Researcher: This site on the HTH hxlR-type domain-containing protein from Schinkia azotoformans asks a binder to cover greasy side chains while satisfying nearby charges and exposed backbone. We start from a 72-residue minibinder.

Target: MIVYQLLSGPQRFCTIEAKVGISGRVLSERLKDLENEGIIRREGFPETPVRIEYSLTNKGLGLEQLMREVENWSQNWLEA

Starting binder: SIAEKVKNAIDRLAEHSAALEELIEFLERVLKRVKKSKDEKAREKAVKILEGLIKAAKEKLKAVKEKEAENQ

Predicted starting complex, target first:
Amino acid sequence: MIVYQLLSGPQRFCTIEAKVGISGRVLSERLKDLENEGIIRREGFPETPVRIEYSLTNKGLGLEQLMREVENWSQNWLEA
Amino acid sequence: SIAEKVKNAIDRLAEHSAALEELIEFLERVLKRVKKSKDEKAREKAVKILEGLIKAAKEKLKAVKEKEAENQ
């Protein structure tokens, strides 16, 4: 899940790809859609080669917070 | 309740198919993990809640995708 991987801050494409475990083509399409929906932000930095990073917007952080609440709720059932 | 929070999020994501897909994938992962729980009572309750939420989210996603197909 892309949103969950961006919790720690800005991430490069290759870092996200390694952690999410989907093809680069599928990941690129998902990132474009999430950016268009205002969930993530794509930033380019003038380096050689250019450094591209993805991070959560305020809307994306809200979705991630919901996911963490569900995770915590589920773990209350699994702890015994 | 967690179910109300997720249902509210599903409604707010009504025009955001990619975000809704992210939520569905997350809920399915949680469901798979809960199904492996050794605590039968906790497992049964959690599975029921998660399956209901996943169904609601998938119905919303289907509606969003149909609207997107109409607009091309």

Modeller: The structures and binding effects here all come from computational prediction, not measurement. Swaps are always in the binder, and the residues they touch are the target's.

Researcher: Ser17 makes a backbone hydrogen bond with Glu37. Glu22 bonds to the backbone of target Ile2 and Val3 and pairs with Arg30. Any binding penalty from S17P with E22D?

Modeller: None; it's a predicted bonus, and both carry forward. Pro17 only grazes Glu37. Asp22 gives up Arg30 but hydrogen-bonds to the backbone of Met1, Ile2 and Val3, while binder Leu23 gains Met67. The shorter carboxylate may fit the target's amino terminus better, though neither swap is isolated.

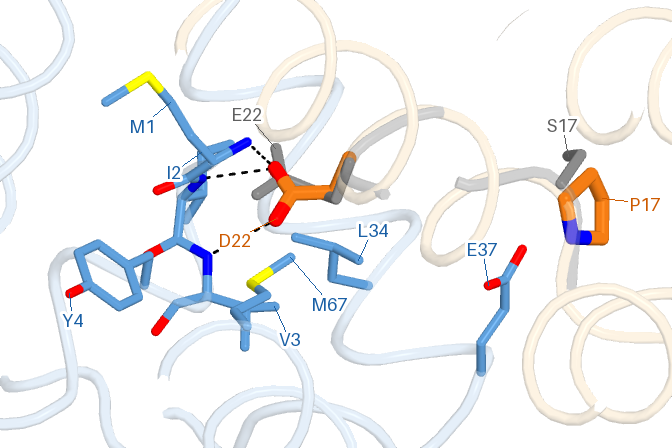
E22D and S17P near target Met1, Ile2, Val3 and Glu37, with old side chains gray, new ones orange and target residues blue. Each close-up shows one of several predicted models, with close polar atoms joined by dashes; only those that persist from model to model count as bonds in the text.

Researcher: Binder Ile2 rests against Glu69, Val70 and Trp73; Val6 skims Leu66 and Val70, and Ser37 skims Trp77 and Leu78. Quick check on I2M, V6Q and S37M: gain, loss, or wash?

Modeller: A large predicted loss. Gln6 hydrogen-bonds to Glu69 and Met37 meets Trp77 and Leu78, but Met2 retains only Trp73. Placing polar glutamine against Leu66 may outweigh the additions.

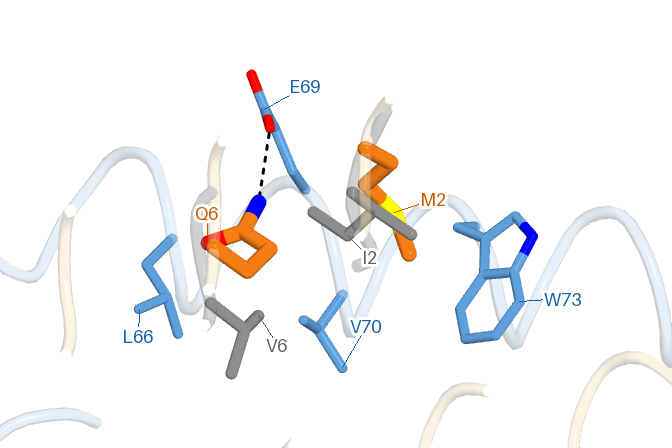
I2M and V6Q with target Leu66, Glu69, Val70 and Trp73.

Researcher: Glu25 pairs with Arg30, and Phe26 contacts Met1, Tyr4, Met67 and Val70. Would E25W and F26M, plus I2V beside Trp73, mature affinity?

Modeller: No, they sharply erode predicted affinity. Val2 loses Glu69, Trp25 trades the salt bridge for Met1, and Met26 loses Tyr4 and Val70. Flexible methionine probably replaces the ring poorly.

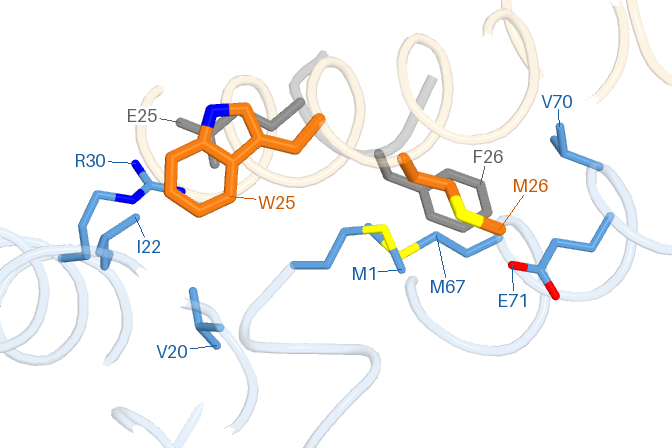
F26M and E25W with target Met1, Arg30, Met67 and Val70.

Researcher: Asp22 holds the target's terminal backbone, and Leu23 touches Met67. Is the D22H, L23V candidate a weaker or stronger partner?

Modeller: Far weaker, the prediction suggests. Val23 keeps Met67, while His22 contacts Val3 and Leu63 and bonds to Glu64. That seems poor compensation for the lost backbone bonds.

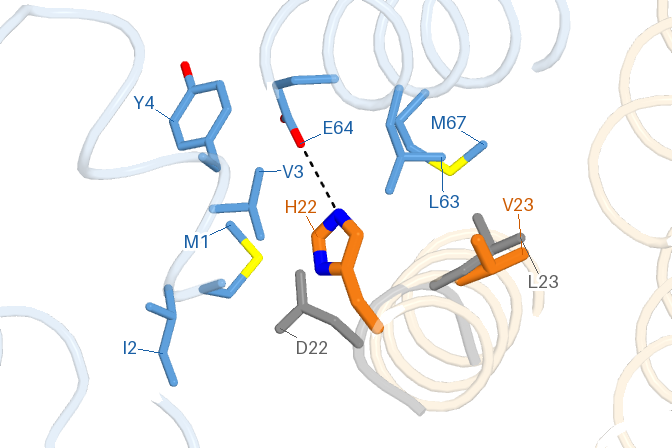
D22H and L23V with target Val3, Leu63, Glu64 and Met67.

Researcher: Phe26 reaches Tyr4, and loop residue Asp39 touches Ala80. Does F26L with D39A improve binding?

Modeller: No, modelled binding worsens. Leu26 keeps Met1, Met67 and Val70 but exchanges Tyr4 for Glu71, and Ala39 has no lasting partner. The missing ring may be responsible.

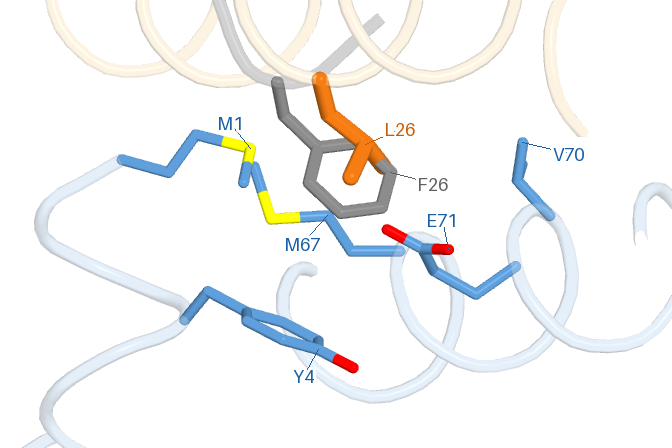
F26L with target Met1, Tyr4, Met67, Val70 and Glu71.

Researcher: Val6 lies lightly against Leu66 and Val70; Arg33 pairs with Glu71 and touches Leu78. Is V6I with R33H stronger or weaker than the best design so far?

Modeller: Much weaker, as computed. Ile6 settles against Val70, but His33 merely brushes Leu78. Shorter and mostly neutral, histidine loses the salt bridge, a plausible cost.

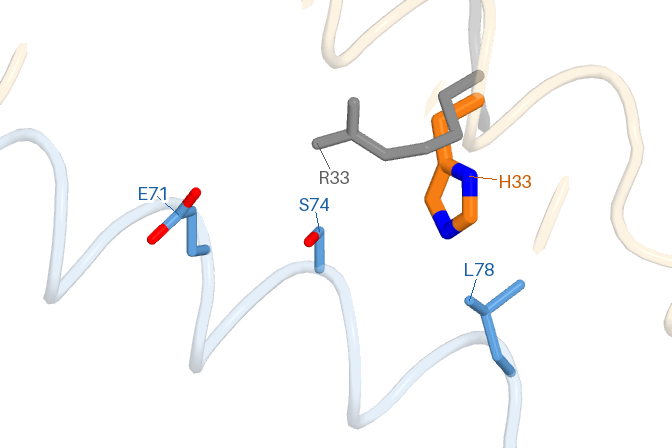
R33H with target Glu71, Ser74 and Leu78.

Researcher: In the binder's loops, His16 touches Glu37 and Asp39 touches Ala80. Any penalty from H16Y with D39G?

Modeller: None predicted, and no bonus either, so neither is kept. Tyr16 adds Lys59, while Gly39 lets go of the target. Both positions seem tolerant.

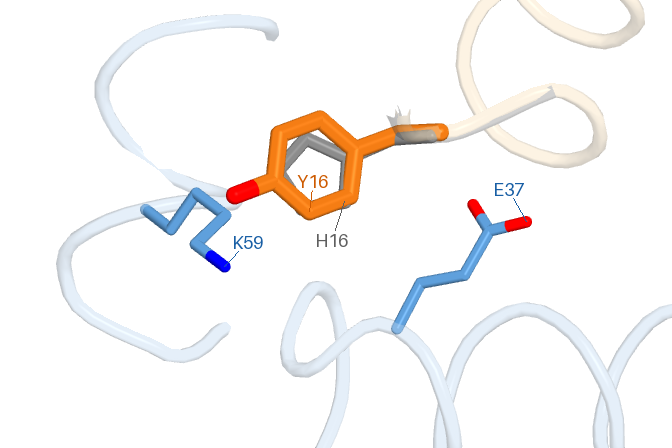
H16Y with target Glu37 and Lys59.

Researcher: Asp22 bonds to the amino terminus, and Val34 grazes Ser74 and Leu78. D22P with V34L: gain, loss, or wash?

Modeller: A heavy computed loss. Leu34 engages Trp73, Ser74 and Leu78, but Pro22 forfeits the backbone bonds. Proline lacks both a carboxylate and an amide hydrogen, and may also distort the second helix.

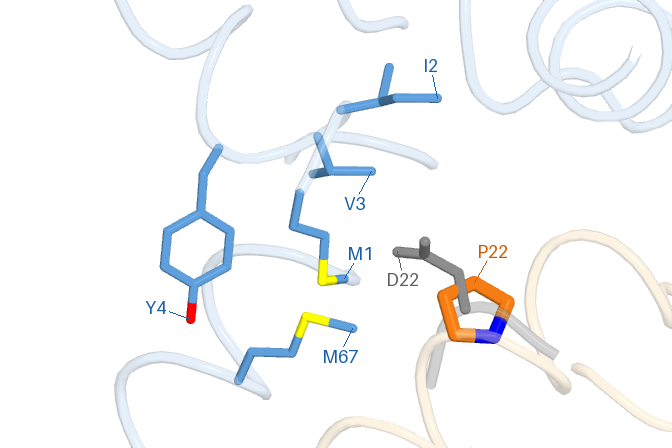
D22P with target Met1, Ile2, Val3 and Met67.

Researcher: Asp22 and Phe26 both contact Met1. Would D22S with F26L count as affinity-maturing?

Modeller: No, expected affinity falls steeply. Ser22 makes only glancing contacts, and Leu26 again misses Tyr4. The drop exceeds that of the earlier F26L candidate, suggesting a small hydroxyl cannot replace the carboxylate.

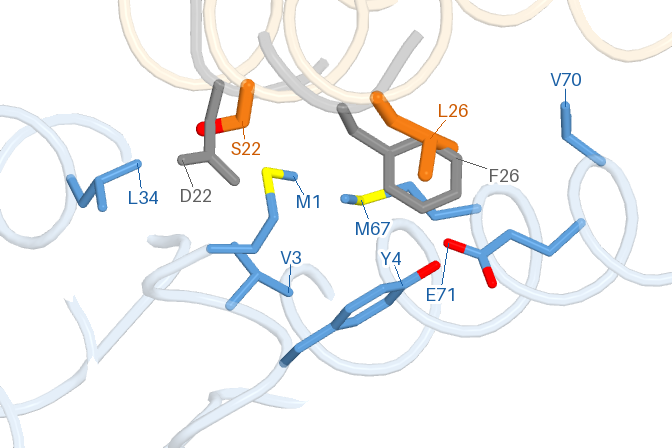
F26L and D22S with target Met1, Val3, Tyr4 and Met67.

Researcher: Binder Ile2 meets Glu69, Val70 and Trp73, while Ala9 brushes Leu66. Do I2V and A9S make a weaker or stronger partner?

Modeller: Apparently neither, by prediction, and they are not kept. Val2 drops only Glu69, and Ser9 still brushes Leu66. Covering Val70 and Trp73 may be enough here.

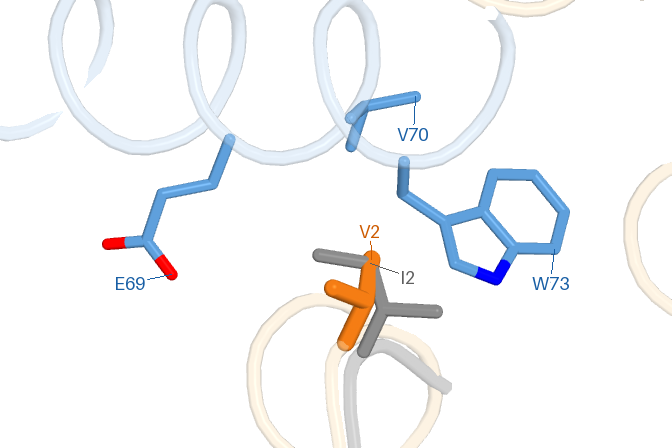
I2V with target Glu69, Val70 and Trp73.

Researcher: His16 touches Glu37, Asp22 the terminal backbone, and Asp39 Ala80. Do H16Y, D22E and D39N improve binding?

Modeller: No, predicted binding is worse. Tyr16 bonds to Lys59 and Asn39 skims Trp77 and Ala80. Glu22 recovers Arg30 but loses its Met1 hydrogen bonds. Since similar loop swaps are neutral, glutamate's extra length is the likeliest cause.

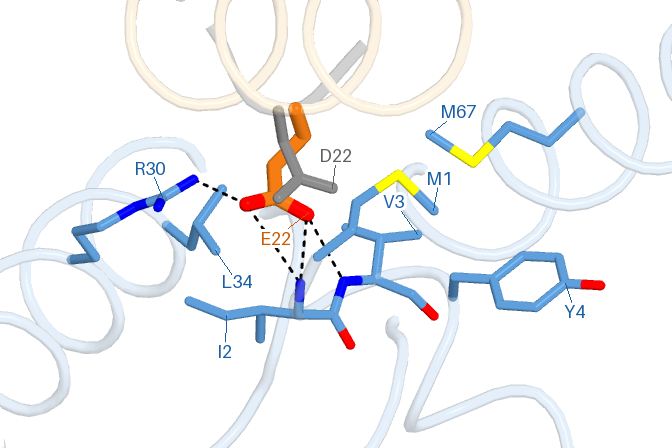
D22E with target Met1, Ile2, Val3 and Arg30.

Researcher: Binder Ile2 touches Glu69, Lys5 pairs with it, and Arg33 pairs with Glu71. Which describes I2T, K5A and R33L: stronger or weaker?

Modeller: Weaker, as modelled. Thr2 keeps Val70 and Trp73, but Ala5 and Leu33 hardly reach the target. Removing both salt bridges probably contributes.

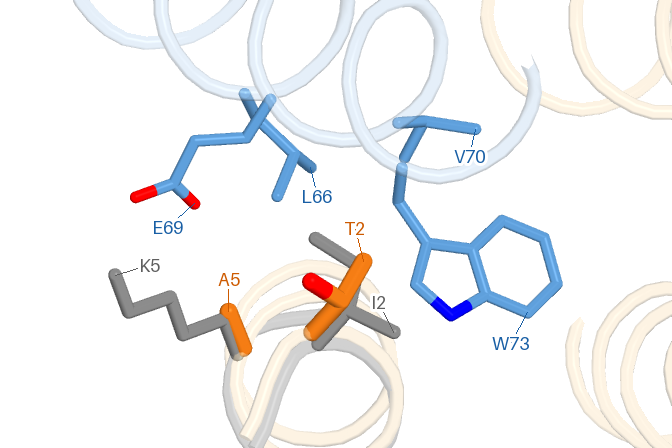
I2T and K5A with target Leu66, Glu69, Val70 and Trp73.

Researcher: Ala19 makes a backbone hydrogen bond with Glu37 and sits against Ile39; Ala42 meets Trp77. Any penalty from A19N with A42I?

Modeller: Yes, a severe predicted penalty. The binder cannot be placed reliably, so its new contacts are unknown. Either larger side chain might crowd a snug spot.

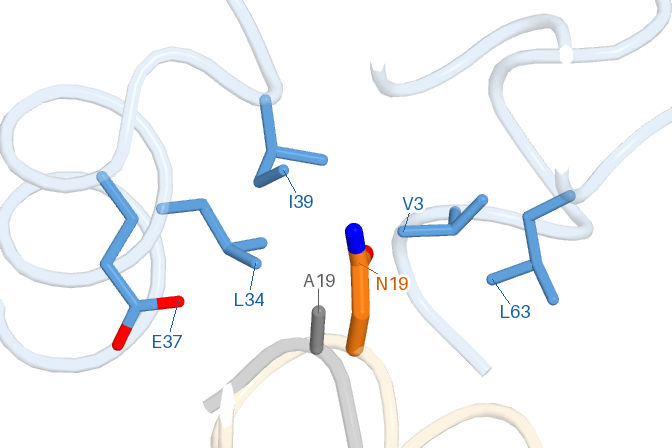
A19N with target Leu34, Glu37 and Ile39.

Researcher: Leu23 and Phe26 share Met67, and Leu50 touches Trp73. L23A, F26Q and L50I: gain, loss, or wash?

Modeller: A large modelled loss. Ile50 retains Trp73, but Ala23 scarcely reaches Met67, which is Gln26's only remaining partner. Smaller or polar replacements likely leave this hydrophobic patch poorly covered.

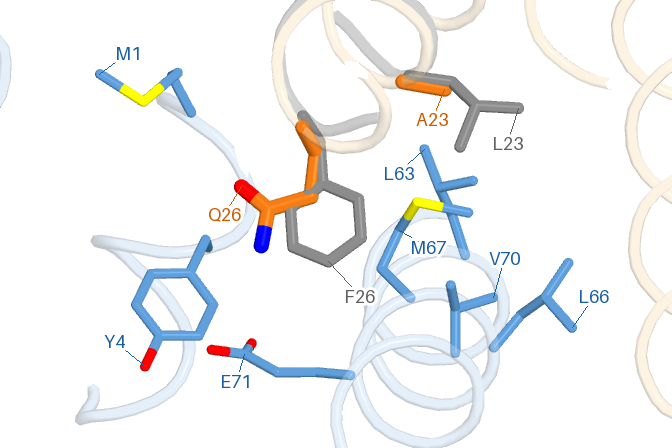
F26Q and L23A with target Met1, Tyr4, Met67 and Val70.

Researcher: His16 lies against Glu37, and Lys45 against Trp77. Would H16L with K45E mature affinity?

Modeller: No, computed affinity stays about flat, so neither carries forward. Leu16 and Glu45 keep the same partners, suggesting that neither contact needs a particular charge.

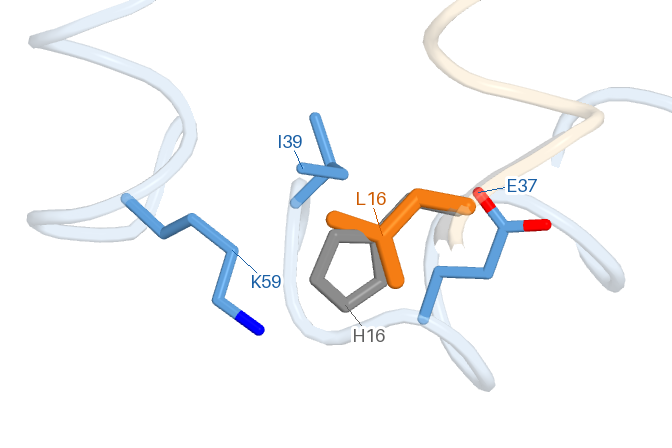
H16L with target Glu37, Ile39 and Lys59.

Researcher: Phe26 spans Met1, Tyr4, Met67 and Val70, and Arg29 touches Met1. Is F26V with R29I a weaker or stronger partner?

Modeller: Much weaker, it appears from the prediction. Ile29 keeps Met1, but Val26 loses Tyr4 and Val70, and binder Asp22 loses a bond to Met1. Valine is probably too short, and both beta-branched replacements may strain the helix.

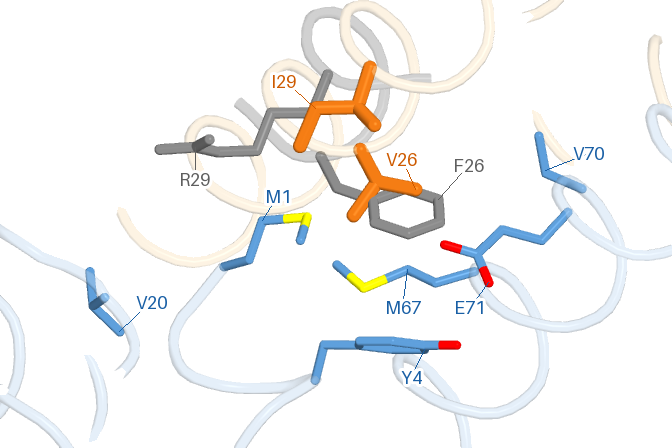
F26V and R29I with target Met1, Tyr4, Met67 and Val70.

Researcher: Pro17 grazes Glu37, Asp22 grips the terminal backbone, and Val30 meets Val70. Do P17K, D22Y and V30Y improve binding?

Modeller: No, predicted binding is far worse. No trustworthy arrangement emerges, so contacts cannot explain it. Losing the carboxylate while adding bulky rings is a possible cause.

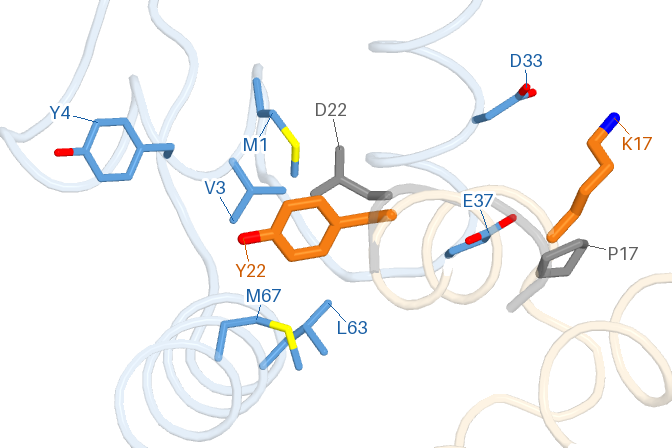
D22Y and P17K with target Met1, Val3, Asp33 and Glu37.

Researcher: Lys5 pairs with Glu69, Arg29 touches Met1, and Ala46 meets Trp73 and Trp77. Is K5L, R29Y and A46G stronger or weaker than the best design so far?

Modeller: A stronger predicted binder, and all three are kept. Leu5 rests against Glu69 without a salt bridge, Tyr29 lies against Met1, and Gly46 skims Trp73 and Leu78. Binder Glu25 gains Met1, Glu21 gains Arg30, and Leu23 shifts from Met67 to Leu66. Better enclosure of Met1 may help, but no swap can be credited alone.

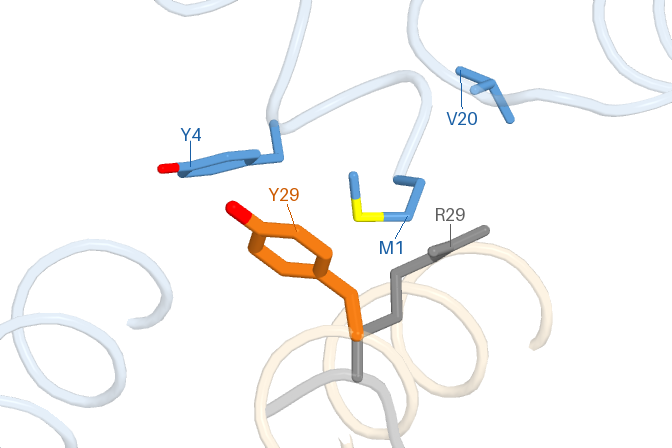
R29Y with target Met1, Tyr4 and Val20.

Researcher: Which design comes out best overall?

Modeller: The one carrying K5L, S17P, E22D, R29Y and A46G. Its predicted binding is far better than the start's, with a confidently modelled interface.

Final binder: SIAELVKNAIDRLAEHPAALEDLIEFLEYVLKRVKKSKDEKAREKGVKILEGLIKAAKEKLKAVKEKEAENQ

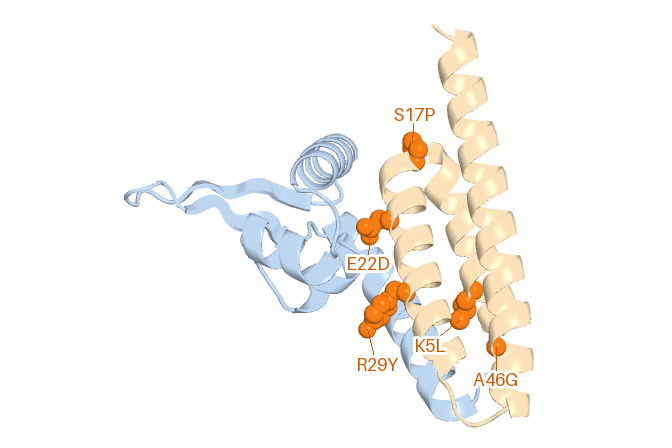
The final complex, with the target pale blue, the binder pale orange and side chains that differ from the start as orange spheres.

Researcher: What does this target want from a binder?

Modeller: The predictions favor a second helix built around Asp22, bonding to the target's terminal backbone, and Phe26, spanning Met1, Tyr4, Met67 and Val70. Every candidate replacing either fares worse, though always alongside other swaps. Small Ala18 and Ala19 sit against Glu37, acidic Glu21 and Glu25 pair with Arg30, and Tyr29 covers Met1. Hydrophobic binder residues 2, 23, 30, 49 and 50 cover Leu66, Val70 and Trp73.

Binder positions 16, 39 and 45 appear tolerant, and the Lys5 salt bridge seems dispensable. The predictions argue for keeping Arg33, being wary of bulk at binder positions 19, 30 and 42, and avoiding any trade of the backbone bonds or aromatic ring for extra contacts elsewhere.